Engineer: What is the starting design, and how does it sit on its target?

The target is a Streptomycetaceae peptidase: MSEAAETAETAETAEAGGISASRVYYTTSEKTTKVRSGPSTSHRLVRTLPKHSAVNIGCQCDGEKVSGPYGTSKIWDRIAPGQYIPDAYVHTGSDGYVAPRC

The binder is a nanobody, numbered sequentially rather than by an antibody scheme: QVQLQESGGGLVQAGGSLRLSCAASGRTISNYEMGWYRQAPGKEREFVATIISSGSTFYADSVKGRFTISRDNAKNTVYLQMNSLKPEDTAVYYCAAVPYDGDRYYGDDDVPFYWGQGTQVTVSS

Structure prediction before any mutation:
């Protein structure tokens, strides 16, 4: 069961009406994504996301360089307090930052 | 591999409590990240709570302070204590197990999710 990532569609239609500016992004459909307590793979595992999970990126920071389905990057995405994923696993359409720096 | 069977669901009034159990067989859960997910009608399955081998827990914001995940390795069972239930908590609750590769993991690997069949929780207003 890998289809837990379907919550994102409302964010793309919510650009009007005083909506949250937060954009929903999806993790790769190729593999699961481990969530860490900080911006490195040596930080404690928090949880594992199913393939193609919807996430919000609250802020982005530099951390351990990770190679993933979308390339190699030092950018890590904070998706909730204390929860970080490597940007290399997230389809943002950009090689750079798409959210404020942490 | 690991098989999961949920129990403890049912009908409860808002403000009430339920305790869900997830009995595992085939493998010991000590080497698994264990979690609870839920799916309401017409909605995607959503994360509720997780507990990893070290005993560390994480919760969805919508359930923090009301739900508690725990694990009894001797009984090979994971629990979800649900207090102060709300109609919004109505859903099928699924137990999940994910292999946990511990402190030696330095990158992301594809790991399988193993799911139970689910137990219905209905919270009446």

Analyst: It lies along the target's Leu45 to Pro50, which is mostly strand. The binder's Glu33, in CDR1, hydrogen-bonds to target Thr48 and joins binder Phe47 and Thr50 against target Arg47. CDR3 also reaches target Lys31, Thr32, Lys34, Arg36 and Lys51. All the structures and binding outcomes here are computational estimates, and none has been measured.

Engineer: The first round puts isoleucine in place of Phe113. What happens?

Analyst: This CDR3 ring rests against target Thr32, Thr48, Leu49 and Pro50. The calculation disfavors the substitution and gives no reliable pose. Isoleucine is also hydrophobic, but probably cannot cover that patch as a flat ring does.

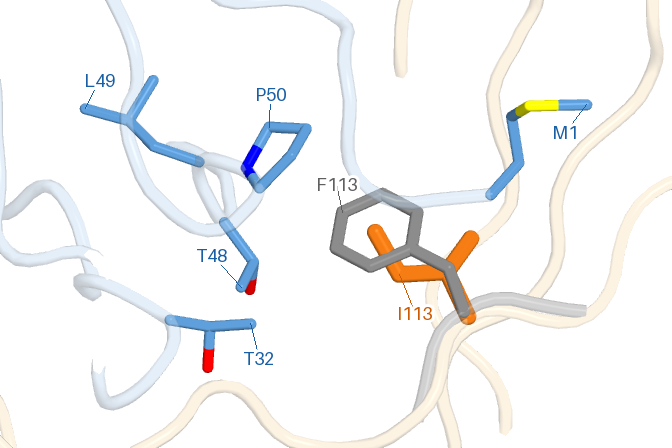
Isoleucine (orange) in place of Phe113 (gray), overlaid on the earlier pose, with target Thr32, Thr48, Leu49 and Pro50 in blue. Throughout, dashed lines are the polar contacts of just the one model drawn; the discussion ignores those that don't recur across predictions.

Engineer: What about arginine in place of Phe58?

Analyst: Phe58, in CDR2, leans on target Val46. Arginine is strongly disfavored, and the binder cannot be placed with confidence. A positive charge may be unwelcome beside that valine and target Arg47.

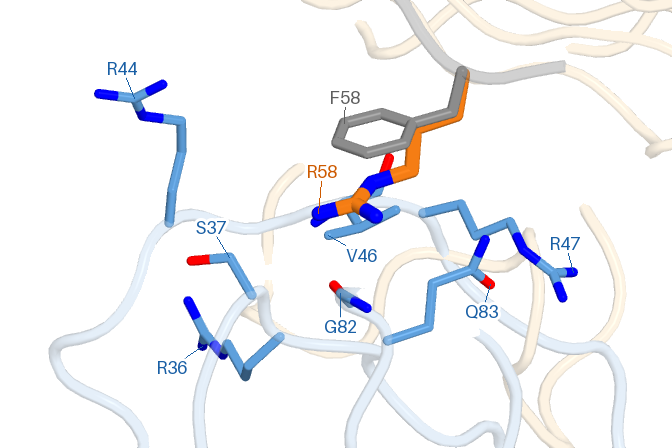
Arginine in place of Phe58, overlaid near target Val46, Arg47 and Gln83.

Engineer: And glutamine in place of Ser56, with tryptophan in place of Asp109?

Analyst: Ser56 in CDR2 has no consistent contact, while Asp109 in CDR3 makes a backbone hydrogen bond to target Thr32. The pair is disfavored, with an uncertain pose. Tryptophan might crowd that target loop, but neither substitution is tested alone.

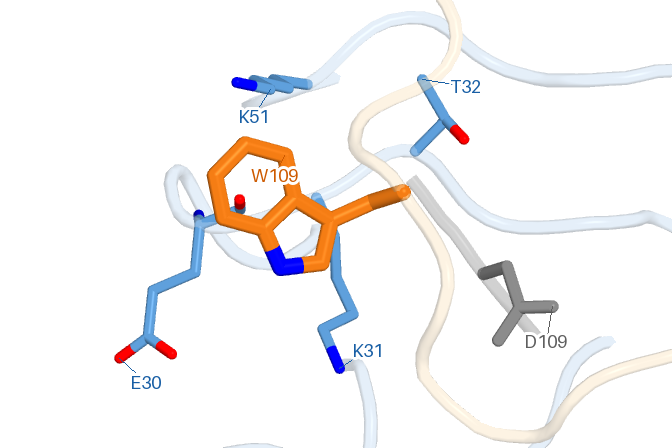
Tryptophan in place of Asp109, overlaid near target Glu30, Lys31, Thr32 and Lys51.

Engineer: How about proline in place of Ser53 and lysine in place of Tyr106?

Analyst: Ser53 in CDR2 has no regular partner, and Tyr106 in CDR3 only grazes target Thr41. The calculation favors this pair, so both enter the working design. The pose shifts: Lys106 forms a salt bridge with target Glu64, the backbone of binder Gly107 hydrogen-bonds to target Tyr89, and binder Asp110 leaves target Lys31. The new charge pair is a plausible reason, though Pro53, still without a steady contact, could help by stiffening its loop.

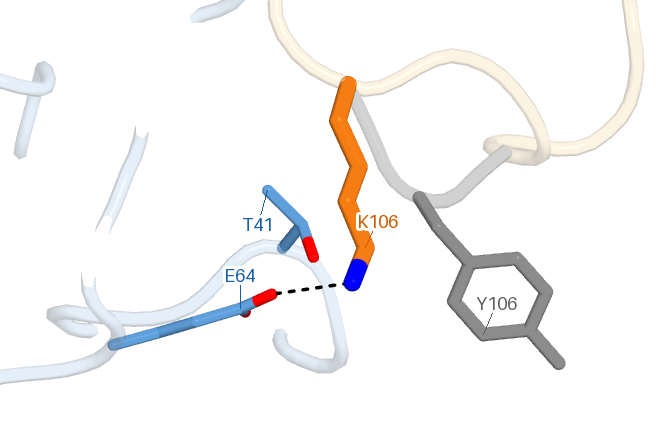
Lysine in place of Tyr106, with target Thr41 and Glu64.

Engineer: What comes of leucine in place of Asp108 and glycine in place of Asp110?

Analyst: Both are in CDR3, where Asp108 brushes target Lys31 and Tyr89, and Asp110 forms a salt bridge with target Lys51. The variant is heavily disfavored and has no dependable pose. Removing two acids beside these lysines probably costs electrostatic attraction, and glycine may also loosen the loop.

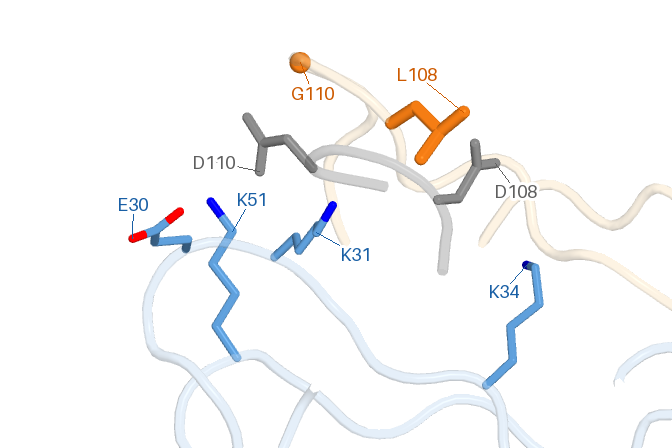
Leucine in place of Asp108 and glycine in place of Asp110, overlaid near target Lys31, Lys34 and Lys51.

Engineer: Next is tyrosine in place of Asp103, with serine in place of Phe113.

Analyst: Asp103 in CDR3 lightly touches target Arg36 and Thr41, and Phe113 still covers the patch around target Leu49. The calculation strongly disfavors the combination, leaving the pose unresolved. A small polar serine would leave that patch largely bare, although the tyrosine may contribute too.

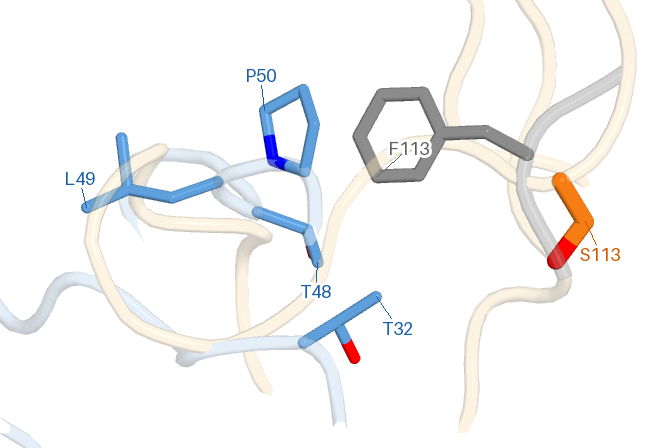
Serine in place of Phe113, overlaid near target Thr32, Thr48, Leu49 and Pro50.

Engineer: What does threonine in place of Tyr100 do?

Analyst: This CDR3 tyrosine lies against target Leu45. Threonine is neither favored nor disfavored, and the working design keeps tyrosine. Thr100 makes no lasting contact, and as the pose shifts, binder Gly107 moves its backbone hydrogen bond from target Tyr89 to Lys34. Either the ring adds little here or the rearrangement compensates.

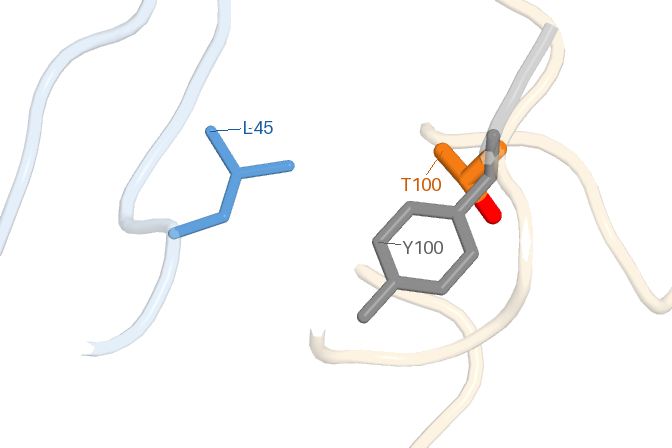
Threonine in place of Tyr100, with target Leu45.

Engineer: And leucine in place of Asp109?

Analyst: In the working design, Asp109 only skims target Lys31. The calculation is indifferent, so aspartate stays. Leucine brushes target Thr32 and Lys34, while binder Glu44 meets target Tyr26 and binder Asp110 returns to target Lys31. The charge at position 109 appears dispensable.

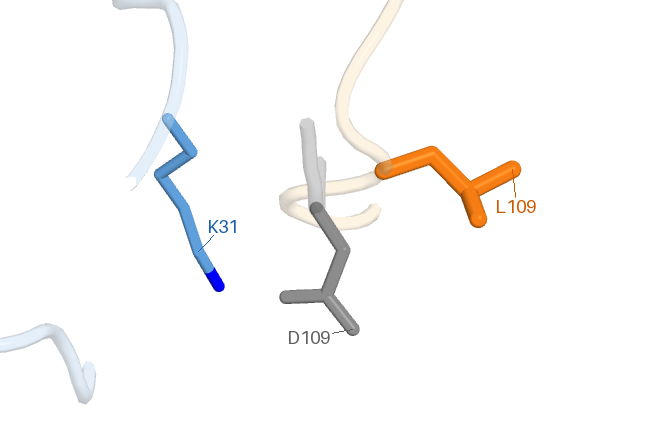
Leucine in place of Asp109, with target Lys31.

Engineer: How does proline in place of Phe58 fare?

Analyst: The ring now sits against target Val46 and Gln83. Proline is favored and is carried forward. In a shifted pose it contacts target Val46 and Arg47, and binder Asp110 settles against target Lys31. A compact nonpolar residue may let CDR2 fit the strand more comfortably.

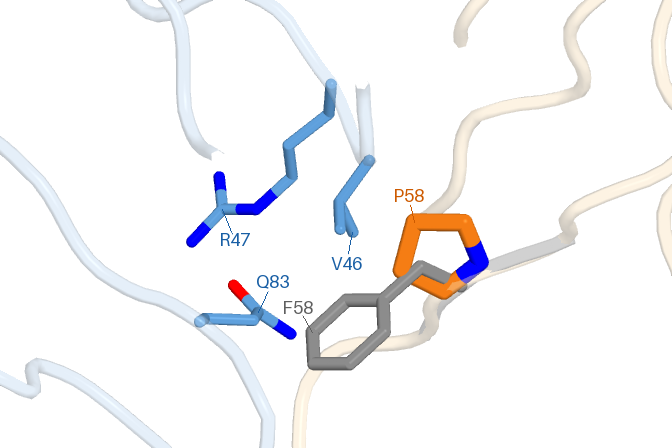
Proline in place of Phe58, with the old binder overlaid on the new pose, near target Val46, Arg47 and Gln83.

Engineer: What about arginine in place of Tyr100 and leucine in place of Phe113?

Analyst: Tyr100 rests on target Leu45, and Phe113 on target Thr32 and Thr48 to Pro50. This round is disfavored by a wide margin, with no trustworthy pose. Since threonine is tolerated at position 100, losing the Phe113 ring is a likely cause, but arginine could also be repelled by this basic surface.

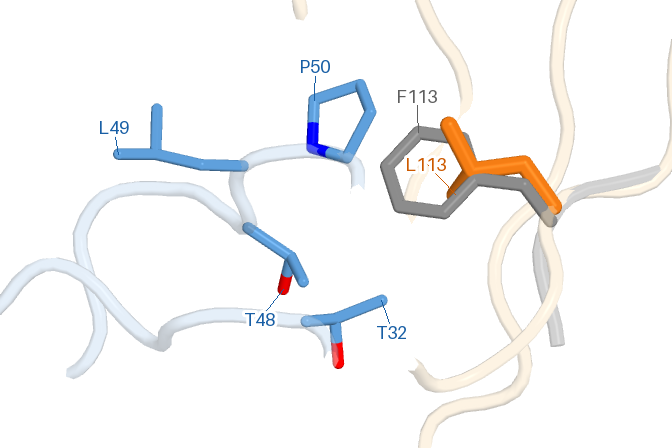
Leucine in place of Phe113, overlaid near target Thr32, Thr48, Leu49 and Pro50.

Engineer: And valine in place of Pro58, with lysine in place of Tyr105?

Analyst: Pro58 touches target Val46 and Arg47, while Tyr105 in CDR3 lies against target Lys34, Arg36 and Thr41. The calculation favors the pair, and both join the working design. The pose shifts, with Val58 against target Arg47 and Lys105 just reaching target Lys34 and Arg36. Binder Tyr100 gains a hydrogen bond to the backbone of target Leu45. Lysine's own contacts do not explain the result; the repositioning might, but neither substitution can be credited alone.

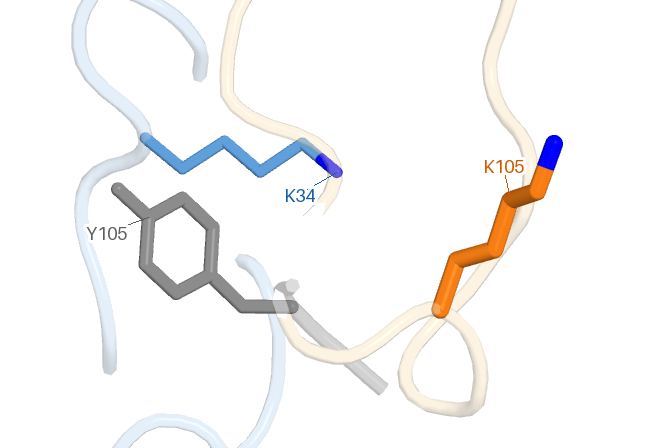
Lysine in place of Tyr105, with the old binder overlaid on the new pose, near target Lys34.

Engineer: What follows from glutamine in place of Thr50 and tryptophan in place of Asp110?

Analyst: Thr50 in CDR2 contacts target Arg47. Asp110 now lies against target Lys31 and hydrogen-bonds to both the backbone and side chain of target Thr32. The pair is strongly disfavored, and no clear pose emerges. Tryptophan cannot accept hydrogen bonds as aspartate does, which may matter, and the longer glutamine could crowd the arginine.

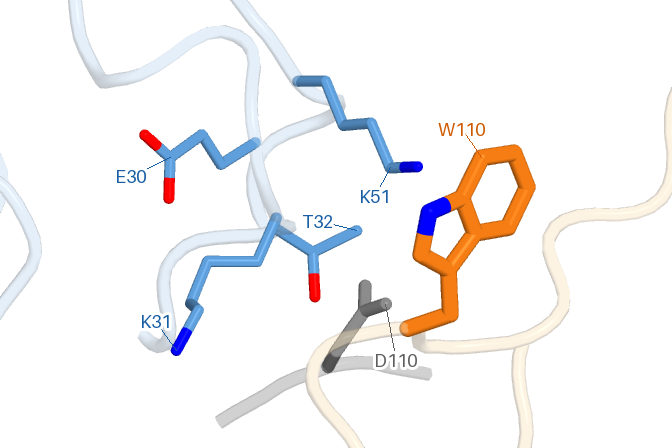
Tryptophan in place of Asp110, overlaid near target Glu30, Lys31, Thr32 and Lys51.

Engineer: How about leucine in place of Val58?

Analyst: Valine sits against target Arg47. The calculation sharply disfavors leucine and cannot settle on a pose. Its extra reach or different branching may fit poorly in the current arrangement. Size alone is an incomplete explanation, because earlier designs accommodate phenylalanine here.

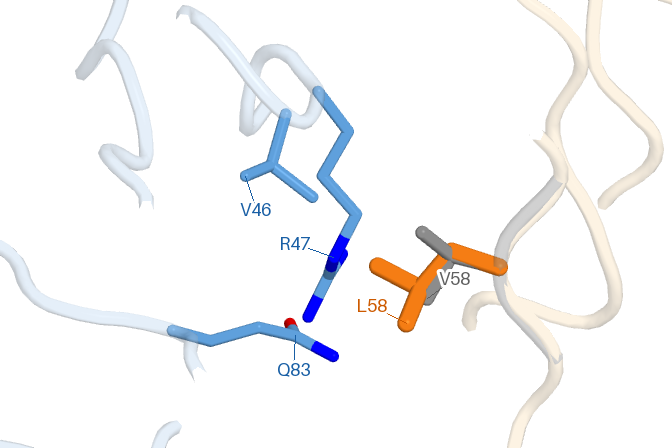
Leucine in place of Val58, overlaid near target Val46, Arg47 and Gln83.

Engineer: And aspartate in place of Val58, with valine in place of Phe113?

Analyst: Both touch the same target strand, Val58 at Arg47 and Phe113 around Thr48 and Leu49. The variant is heavily disfavored, with its placement uncertain. Valine probably underfills the ring's patch, and aspartate may pay a price for shedding water, even beside an arginine.

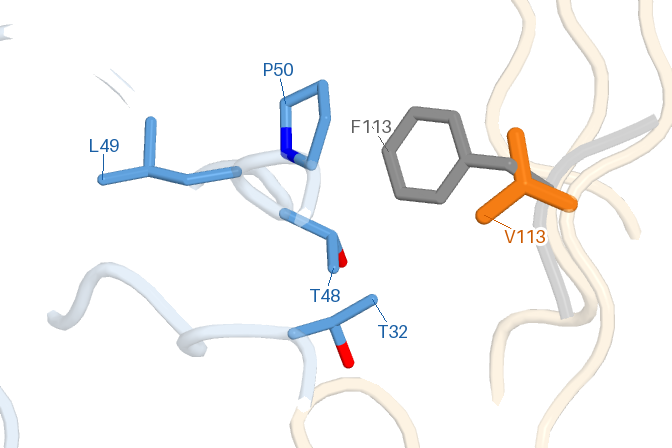
Valine in place of Phe113, overlaid near target Thr32, Thr48, Leu49 and Pro50.

Engineer: What happens with phenylalanine in place of Ile52 and lysine in place of Phe113?

Analyst: Ile52 in CDR2 grazes target Leu45 and Val46, and Phe113 covers its usual patch. The calculation strongly disfavors this pair and offers no reliable pose. A flexible, charged lysine seems a poor match for that patch, though added bulk at position 52 could also interfere.

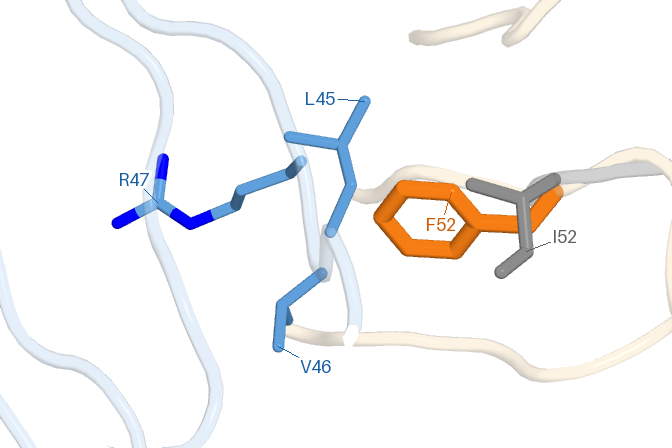
Phenylalanine in place of Ile52, overlaid near target Leu45, Val46 and Arg47.

Engineer: What about glycine in place of both Asp103 and Asp109?

Analyst: Asp103 now hydrogen-bonds to the backbone of target Leu45, and Asp109 lightly touches target Thr32. The glycines are strongly disfavored. The binder takes a different pose, with a backbone-to-backbone hydrogen bond from Gly103 to target Pro69 and no steady contact for Gly109. Losing the Asp103 bond, or making CDR3 more flexible, could be responsible.

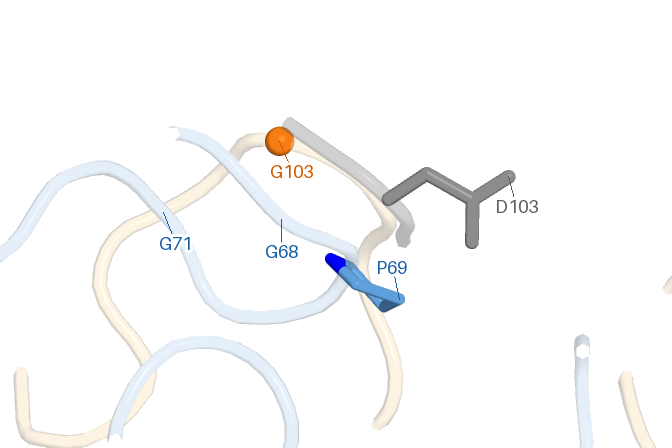
Glycine in place of Asp103, with the old binder overlaid on the new pose, near target Gly68, Pro69 and Gly71.

Engineer: Which design ranks highest overall?

Analyst: The one with proline in place of Ser53, valine in place of Phe58, and lysine in place of both Tyr105 and Tyr106. The calculation favors it greatly over the start, and its interface is predicted with confidence.

Its sequence is: QVQLQESGGGLVQAGGSLRLSCAASGRTISNYEMGWYRQAPGKEREFVATIIPSGSTVYADSVKGRFTISRDNAKNTVYLQMNSLKPEDTAVYYCAAVPYDGDRKKGDDDVPFYWGQGTQVTVSS

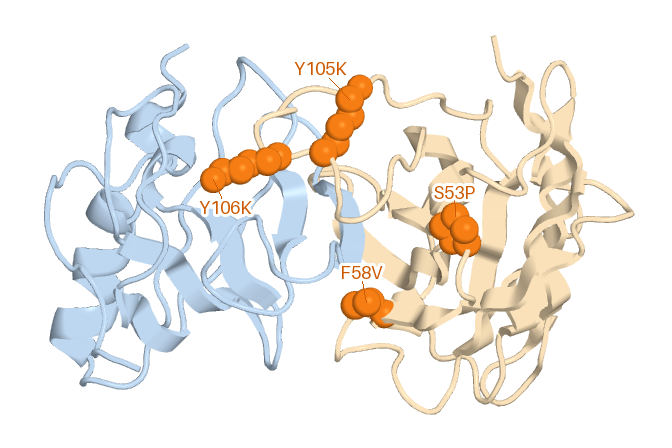
The final complex, with the target pale blue, the binder pale orange and the side chains that differ from the start as orange spheres.

Engineer: So what does this target want from a binder?

Analyst: The predictions favor close packing along its strand, supported by hydrogen bonds. The clearest preference is for phenylalanine at binder position 113: isoleucine alone is disfavored, as is every pair that removes the ring. Binder Glu33, Phe47, Thr50 and Val58 surround target Arg47, although the first two are never varied. At position 58, compact nonpolar proline or valine appears in the favored designs.

The calculation also favors keeping CDR3's aspartates at 103 and 110, which hydrogen-bond to target Leu45 and Thr32, while binder Asp101 pairs with target Lys34. Pro53, Lys105 and Lys106 belong to favored combinations, but like those two aspartates they are judged only in pairs. Positions 100 and 109 allow some latitude, tolerating threonine and leucine respectively in an earlier working design.

For predicted binding, avoid replacing Phe113, putting arginine or leucine at position 58, or trading the hydrogen-bonding aspartates for glycine or bulky aromatics.